# Designing an antibody Fv against mouse artemin

Artemin is a neurotrophic factor of the GDNF family, and the target here is the mouse protein. The site lies mostly on its β-strands and takes in a short acidic stretch of loop.

Target sequence: AGTRSSRARTTDARGCRLRSQLVPVSALGLGHSSDELIRFRFCSGSCRRARSQHDLSLASLLGAGALRSPPGSRPISQPCCRPTRYEAVSFMDVNSTWRTVDHLSATACGCLG

Starting Fv: VH: QVQLQESGPGLVKPSETLSLTCTVSGFSVSNYYWHWVRQAPGKGLEWLGVIKRNGNTYYNTPFTSRLTISVDTSKNQFSLKLSSVTAADTAVYYCAREKNFVLDHWGQGTLVTVSS VL: EIVLTQSPDFQSVTPKEKVTITCRASQSLEGVLHWYQQKPDQSPKLLIKHISELASGIPSRFSGSGSGTDFTLTINSLEAEDAATYYCQQNENDPSTFGQGTKLEIK

This is the structural model for those sequences.
């Protein structure tokens, strides 16, 4: 059996990585009124290349119909793409008050689980 | 109403320091990011650097050893110093305000000529 | 550093025609790309912010579009007053950078 699957990780644009979008502060659900935008960073992407043997075997069993899933619950056969580090974000509200929210924006991503 | 006005000497000798001030009215200089951009005669826009709300600066790579941007909150001004100038530094210099990642207000520009 | 390359460098255009100016980034951008108009002896003026949002007071004949590395400024039905140099700018990453400019002239 070949071991070539690990080499593809260096070029996979679909993998778990840090993303960035400008969002209005008002959309963050924080309860502060502000006309500012902030750069919100988050993690998304596939963790298929980080699957353990357990994950691979689970995926095989599910694909073959050899395992019955409970209603309303689907087994997860890969790690989750999640932030591993965070930063605080500051903005000015409509009353010219500085607000700082700890751990709001991601700075690093990993496949966890 | 936001207004930005560049001021400083129009003529600077080679090897000396070019020094400009941007006077801000209508808003506190402490609340925004502030940029310097220049344009050599007949050429395009060249980004020089920014001073951020926390006082941190970032300078474009060719200028890291020669450029200083600073803020004077008591005068509601920010300034640029460019040391060791040559004729290649002859340009119109603009100050600009950044709000929400956009340079939405610009000064009228001031021509600085580097010549003996 | 993110390099922005505009095309064309220069275009001579007849009034009422559609004009398209492109800006290609050396790296993918998440949305902090703006367009400025500069007339002779004037400061740059914000035209389009965040790829496609018209700045206040800008006529609807101007529009912006694009994603990733490829961005476009469009002028539908060119007016004589649109003769100017146009610059794209990214302010997503330090250092911020400008395209080299596109000069439009009216025939």

Artemin's strands present Leu22, Leu37, Ile38 and Arg39, along with Met92 and Trp98, while the loop supplies Asp35 and Glu36. Binder residues are marked VH or VL and numbered sequentially along each chain, not by an antibody scheme. Unmarked residues are artemin's.

Every structure and effect on binding here comes from a computational prediction, not a measurement. Each variant is made from, and compared with, the best design so far, called the parent.

## CDR-H3 and the target segment around Leu37

The first variant combines VH N100S and F101Y. VH Asn100 hydrogen-bonds to the backbone of Asp35 and Leu37 and rests against Glu36 and Leu37, while VH Phe101 lies on Leu22, Leu37, Ile38 and Arg39. For binding to artemin, the pair is predicted to be detrimental. The Fv cannot be placed reliably, and neither change can be blamed individually.

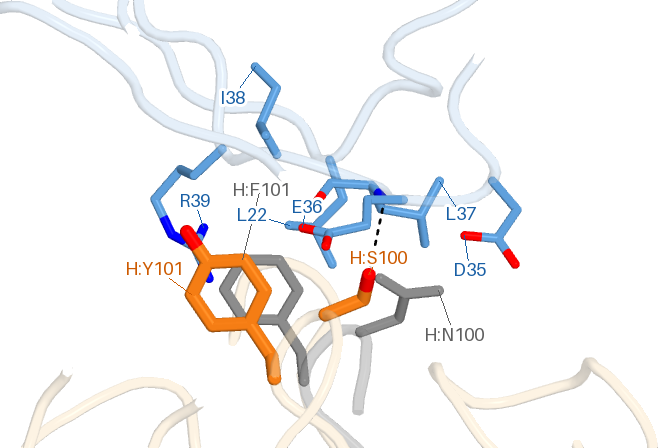
VH N100S and F101Y with artemin Leu22 and Asp35 to Arg39, showing old side chains in gray, new ones in orange and target residues in blue. Only one of the repeated predictions is pictured each time, with dashes for its possible hydrogen bonds; the text counts only contacts that most of the models share.

VH N100S alone alters the residue bonded to the backbone of Asp35 and Leu37. This variant should bind less tightly than the parent, and its pose is uncertain. Serine is shorter than asparagine and may not reach the same backbone groups.

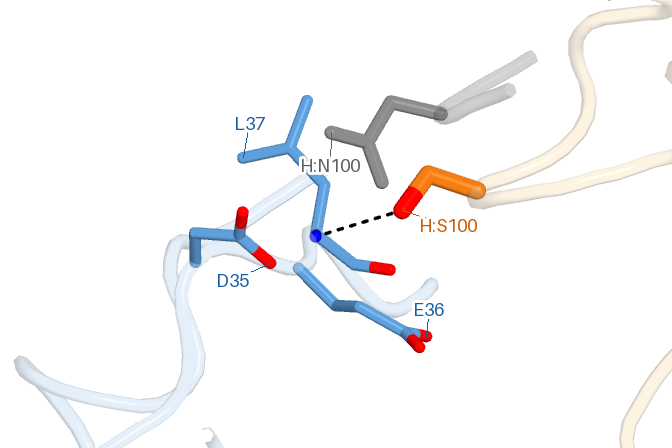
VH N100S beside artemin Asp35, Glu36 and Leu37.

## The VH loops around Glu36, Met92 and Trp98

VH R53M replaces a CDR-H2 arginine that forms a salt bridge with Glu36 and leans on Trp98. Predicted affinity after the change is reduced. No dependable pose emerges, but methionine may lack a polar or flat group that suits this spot.

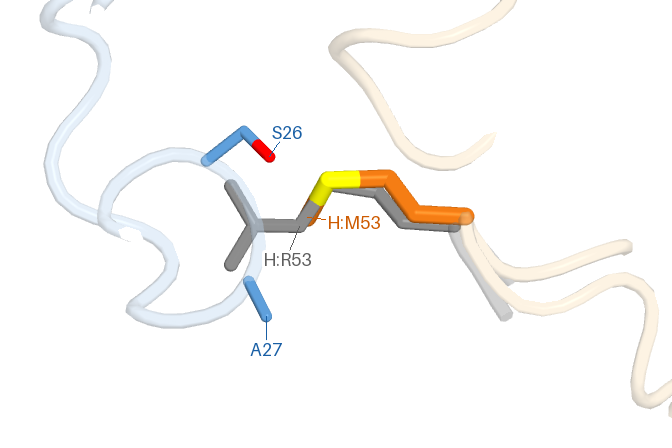
VH R53M, with the old binder laid onto the new pose and artemin Ser26 and Ala27 drawn.

VH N31S and N100S together replace the asparagine touching Met92 and the one bonded to the backbone of Asp35 and Leu37. Placed in the parent, they shift computed binding unfavorably. The new contacts are unresolved, and since VH N100S is unfavorable alone, the effect of VH Ser31 is unclear.

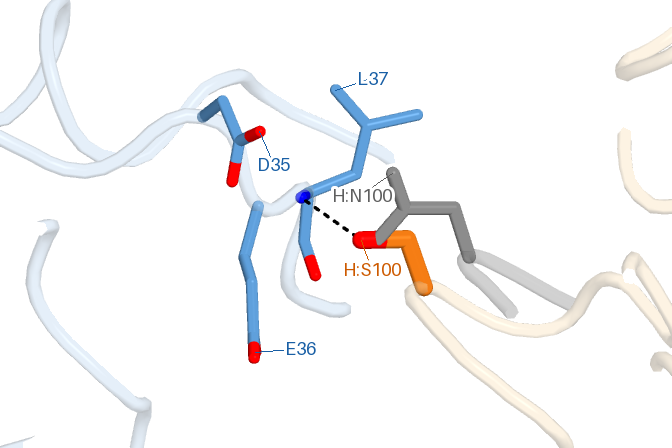
VH N100S in the double variant, with artemin Asp35, Glu36 and Leu37.

VH N31V puts a small, branched hydrophobic residue where asparagine meets Met92. For modelled binding, the change is detrimental. With no trustworthy pose the cause stays open, though hydrophobicity alone seems insufficient here. The starting design remains the parent.

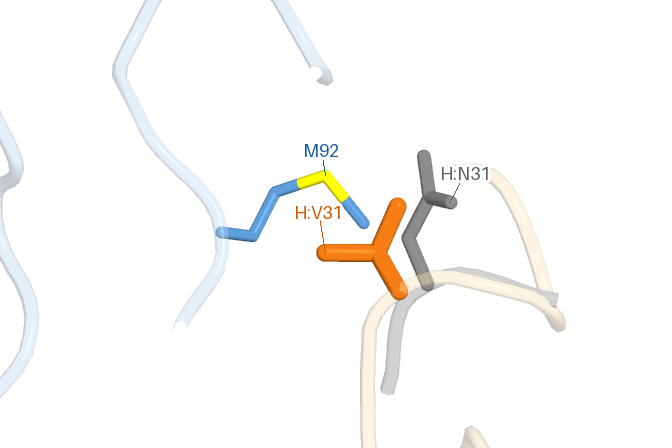
VH N31V next to artemin Met92.

## CDR-H3 and CDR-L2 at Leu22 and Leu37

The next variant pairs VH F101W with VL H50I. The phenylalanine covers Leu22 and Leu37 to Arg39, whereas the histidine only grazes Leu22 and Leu37. This variant should bind slightly more tightly than the parent, and it becomes the new parent.

VH Trp101 sits on Leu22, Leu37 and Arg39 and hydrogen-bonds to the Leu37 backbone, plausibly through the indole NH that phenylalanine lacks. VL Ile50 also contacts Leu37. Elsewhere, VH Tyr32 takes over Met92 from VH Asn31, and VL Glu30 meets Gln21 and bonds to the Leu22 backbone. The salt bridges from VH Arg53 to Glu36 and VH Lys99 to Asp35 disappear, which may explain why the joint gain is small.

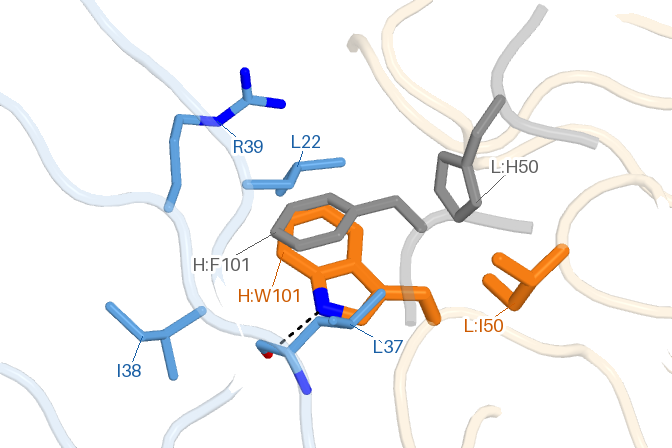
VH F101W and VL H50I with artemin Leu22, Leu37, Ile38 and Arg39.

VH N100S with W101F replaces residues that both hydrogen-bond to the Leu37 backbone. Expected affinity after these changes is reduced. The Fv has no well-defined placement, so a weakened hold on that backbone is only an inference.

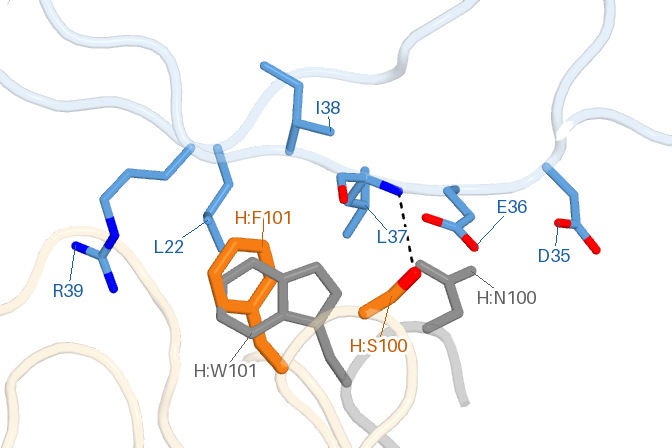
VH N100S and W101F with artemin Leu22 and Asp35 to Arg39.

Another variant combines VH N100S with VL I50H. The asparagine touches Glu36 and bonds to the backbone on either side, and the isoleucine rests on Leu37. In the parent, the pair causes a large unfavorable shift in predicted binding. The pose is unreliable, but the drop exceeds that of VH N100S alone in the starting design, hinting that VL position 50 also matters.

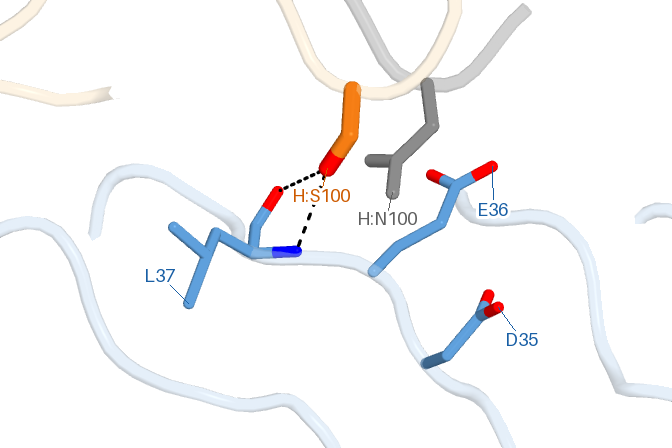
VH N100S facing artemin Asp35, Glu36 and Leu37.

VL I50M swaps the branched side chain on Leu37 for a longer, flexible one. For binding to artemin, the change is predicted to be beneficial, and it is carried forward. VL Met50 only brushes Leu37, so its contacts do not explain the gain.

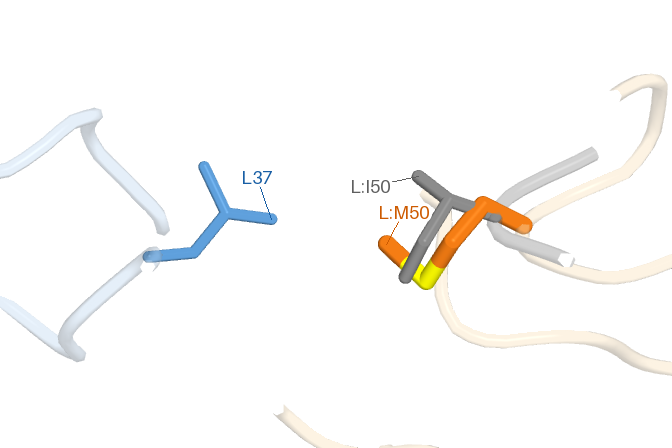
VL I50M beside artemin Leu37.

VH W101F alone removes a tryptophan that, in this parent, spans Leu22, Leu37, Ile38 and Arg39 and bonds to the Leu37 backbone. The variant should bind far less tightly than the parent. Its contacts cannot be assigned, but the single change suggests that the larger ring, its hydrogen-bond donor or both are important.

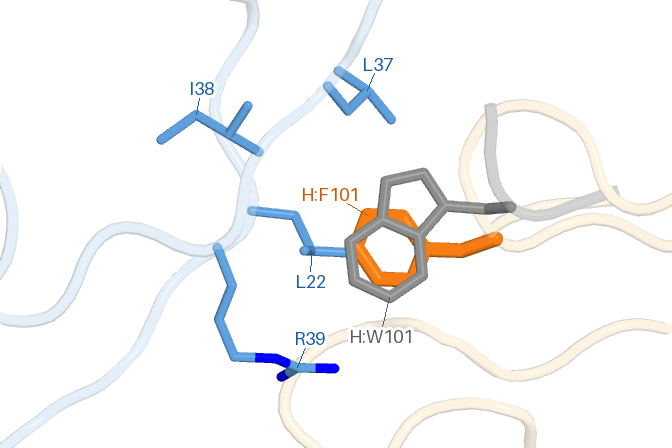
VH W101F with artemin Leu22, Leu37, Ile38 and Arg39.

VH N100S and W101F are then combined alongside VL Met50, again replacing the partners of the Asp35 and Leu37 backbone. Computed affinity is greatly reduced, and no clear pose is found. VH W101F alone could account for a loss of this size.

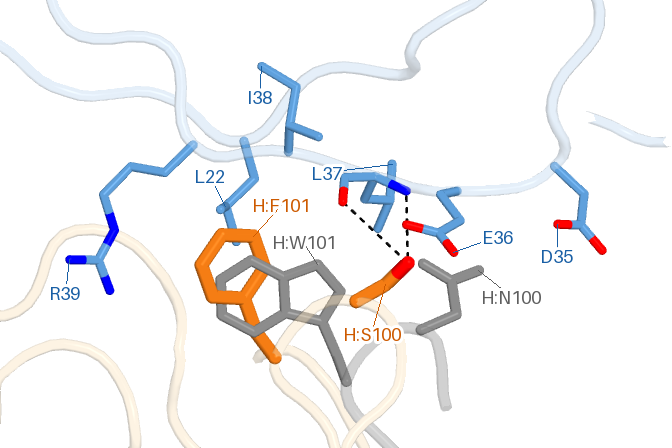
VH N100S and W101F near artemin Leu22 and Asp35 to Arg39.

VL M50H and E53T alter CDR-L2, where the methionine skims Leu37 and the glutamate has no consistent target contact. Placed in the parent, they shift modelled binding unfavorably. VL His50 likewise skims Leu37, and VL Thr53 finds no steady partner. VL Val32 gains Leu22, but VH Tyr32 loses Met92, VH Trp101 loses Arg39, and the VH Asn31 backbone loses a hydrogen bond to Trp98. The pair may act indirectly, by altering how the Fv sits.

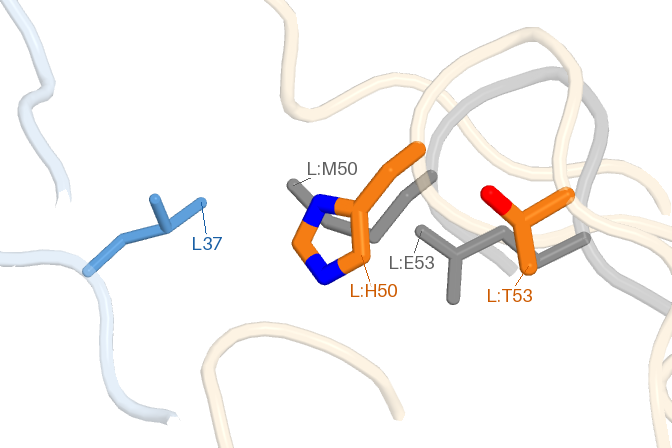
VL M50H and E53T with artemin Leu37.

VH W101F is next paired with VL P95L. The tryptophan covers Leu22 and Leu37 to Arg39, while the CDR-L3 proline makes no lasting contact with artemin. For predicted binding, the combination is strongly detrimental. The geometry is uncertain, and losing the tryptophan is probably enough to mask any effect of the leucine.

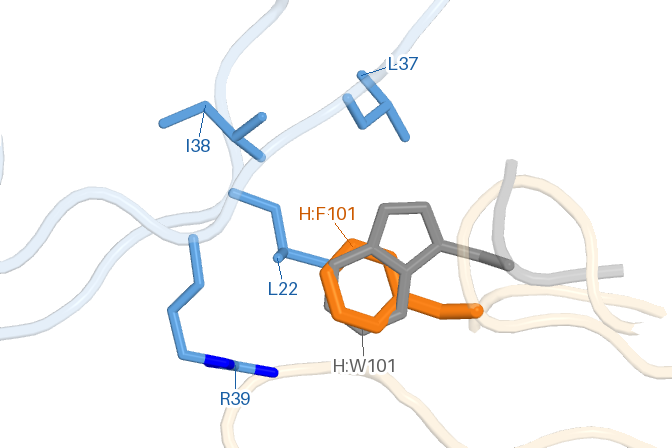
VH W101F against artemin Leu22, Leu37, Ile38 and Arg39.

## CDR-H1 and CDR-H2 at Met92 and Trp98

VH N31F and R53H change neighbors of Trp98: the asparagine bonds to it through its own backbone, and the arginine lies against it. This variant should bind more tightly than the parent, and both changes are kept.

VH Phe31 contacts Met92 and Trp98, and VH His53 stays on Trp98. VH Phe27 now reaches Met92, and VH Tyr32 touches and hydrogen-bonds to Glu36, although VH Asn100 gives up its bond to Asp35. A broad aromatic ring may cover this hydrophobic patch in a way valine cannot, but neither change is tested alone.

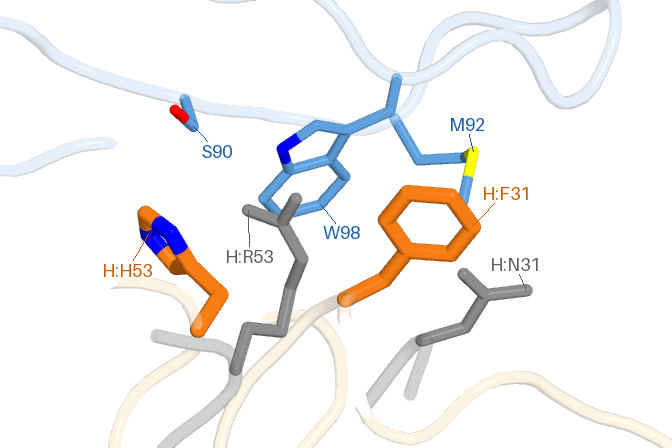
VH N31F and R53H with artemin Ser90, Met92 and Trp98.

## CDR-L1 and the VH aromatic contacts

VL E30I replaces a glutamate that lies against Gln21 and Leu22 and hydrogen-bonds to the Leu22 backbone. Predicted affinity after the change is slightly reduced. VL Ile30 touches Ser20 and Leu22 without that bond. VL Val32 gains Leu22 and VH His53 gains Ser90, while VH Trp101 loses Ile38. The added packing may partly offset the missing hydrogen bond.

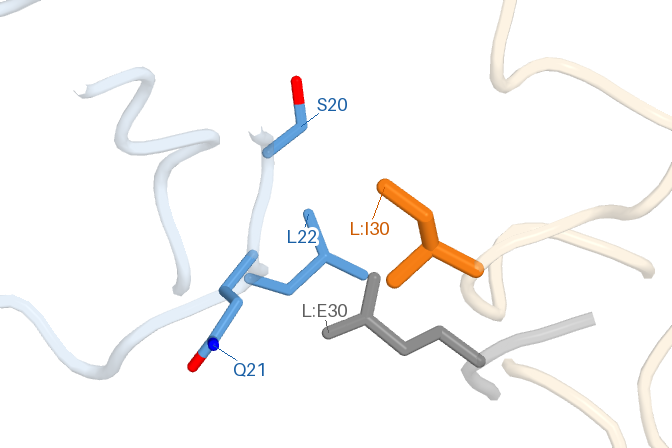
VL E30I with artemin Ser20, Gln21 and Leu22.

VH F31S and W101F shrink the side chain on Met92 and Trp98 and the one on Leu22 and Leu37 to Arg39. In the parent, they shift computed binding very unfavorably. VH Ser31 keeps only Trp98, and VH Phe101 touches the same residues as tryptophan but lacks its backbone bond.

VH Asn100 also loses its bond to Leu37, and VL Glu30 loses Gln21 and its bond to Leu22. New hydrogen bonds from VH His53 to Ser90 and Trp98 do not compensate. This fits a role for the indole's hydrogen bond, though both changes may contribute.

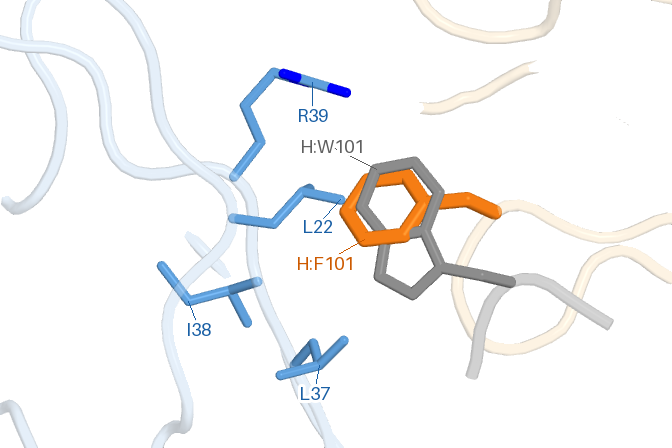
VH W101F among artemin Leu22, Leu37, Ile38 and Arg39.

## The whole interface

The best design carries VH N31F, R53H and F101W with VL H50M. It is predicted to bind far better than the starting Fv, with moderate confidence in the modelled interface.

Final Fv: VH: QVQLQESGPGLVKPSETLSLTCTVSGFSVSFYYWHWVRQAPGKGLEWLGVIKHNGNTYYNTPFTSRLTISVDTSKNQFSLKLSSVTAADTAVYYCAREKNWVLDHWGQGTLVTVSS VL: EIVLTQSPDFQSVTPKEKVTITCRASQSLEGVLHWYQQKPDQSPKLLIKMISELASGIPSRFSGSGSGTDFTLTINSLEAEDAATYYCQQNENDPSTFGQGTKLEIK

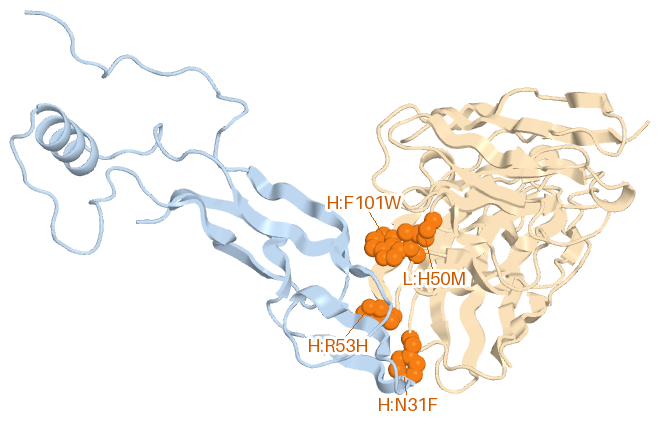
The final complex, with artemin in pale blue, the Fv in pale orange and side chains that differ from the start as orange spheres.

The predictions favor a binder that covers artemin's hydrophobic side chains while hydrogen-bonding to its exposed backbone. The clearest preference is tryptophan at VH 101, which does both at Leu37, supported by asparagine at VH 100. At Met92 and Trp98, they favor VH Phe31 and His53 as a pair, alongside the unchanged VH Phe27 and Tyr32. Methionine is preferred at VL 50 despite its light contact, and glutamate is mildly preferred to isoleucine at VL 30. VL Glu92 bonds to Arg39 through its own backbone, but its side chain is untested.

The predictions argue against phenylalanine in place of VH Trp101, serine at VH 100, valine at VH 31 and methionine at VH 53. The starting salt bridges to Asp35 and Glu36 appear dispensable when the aromatic packing and backbone hydrogen bonds are in place.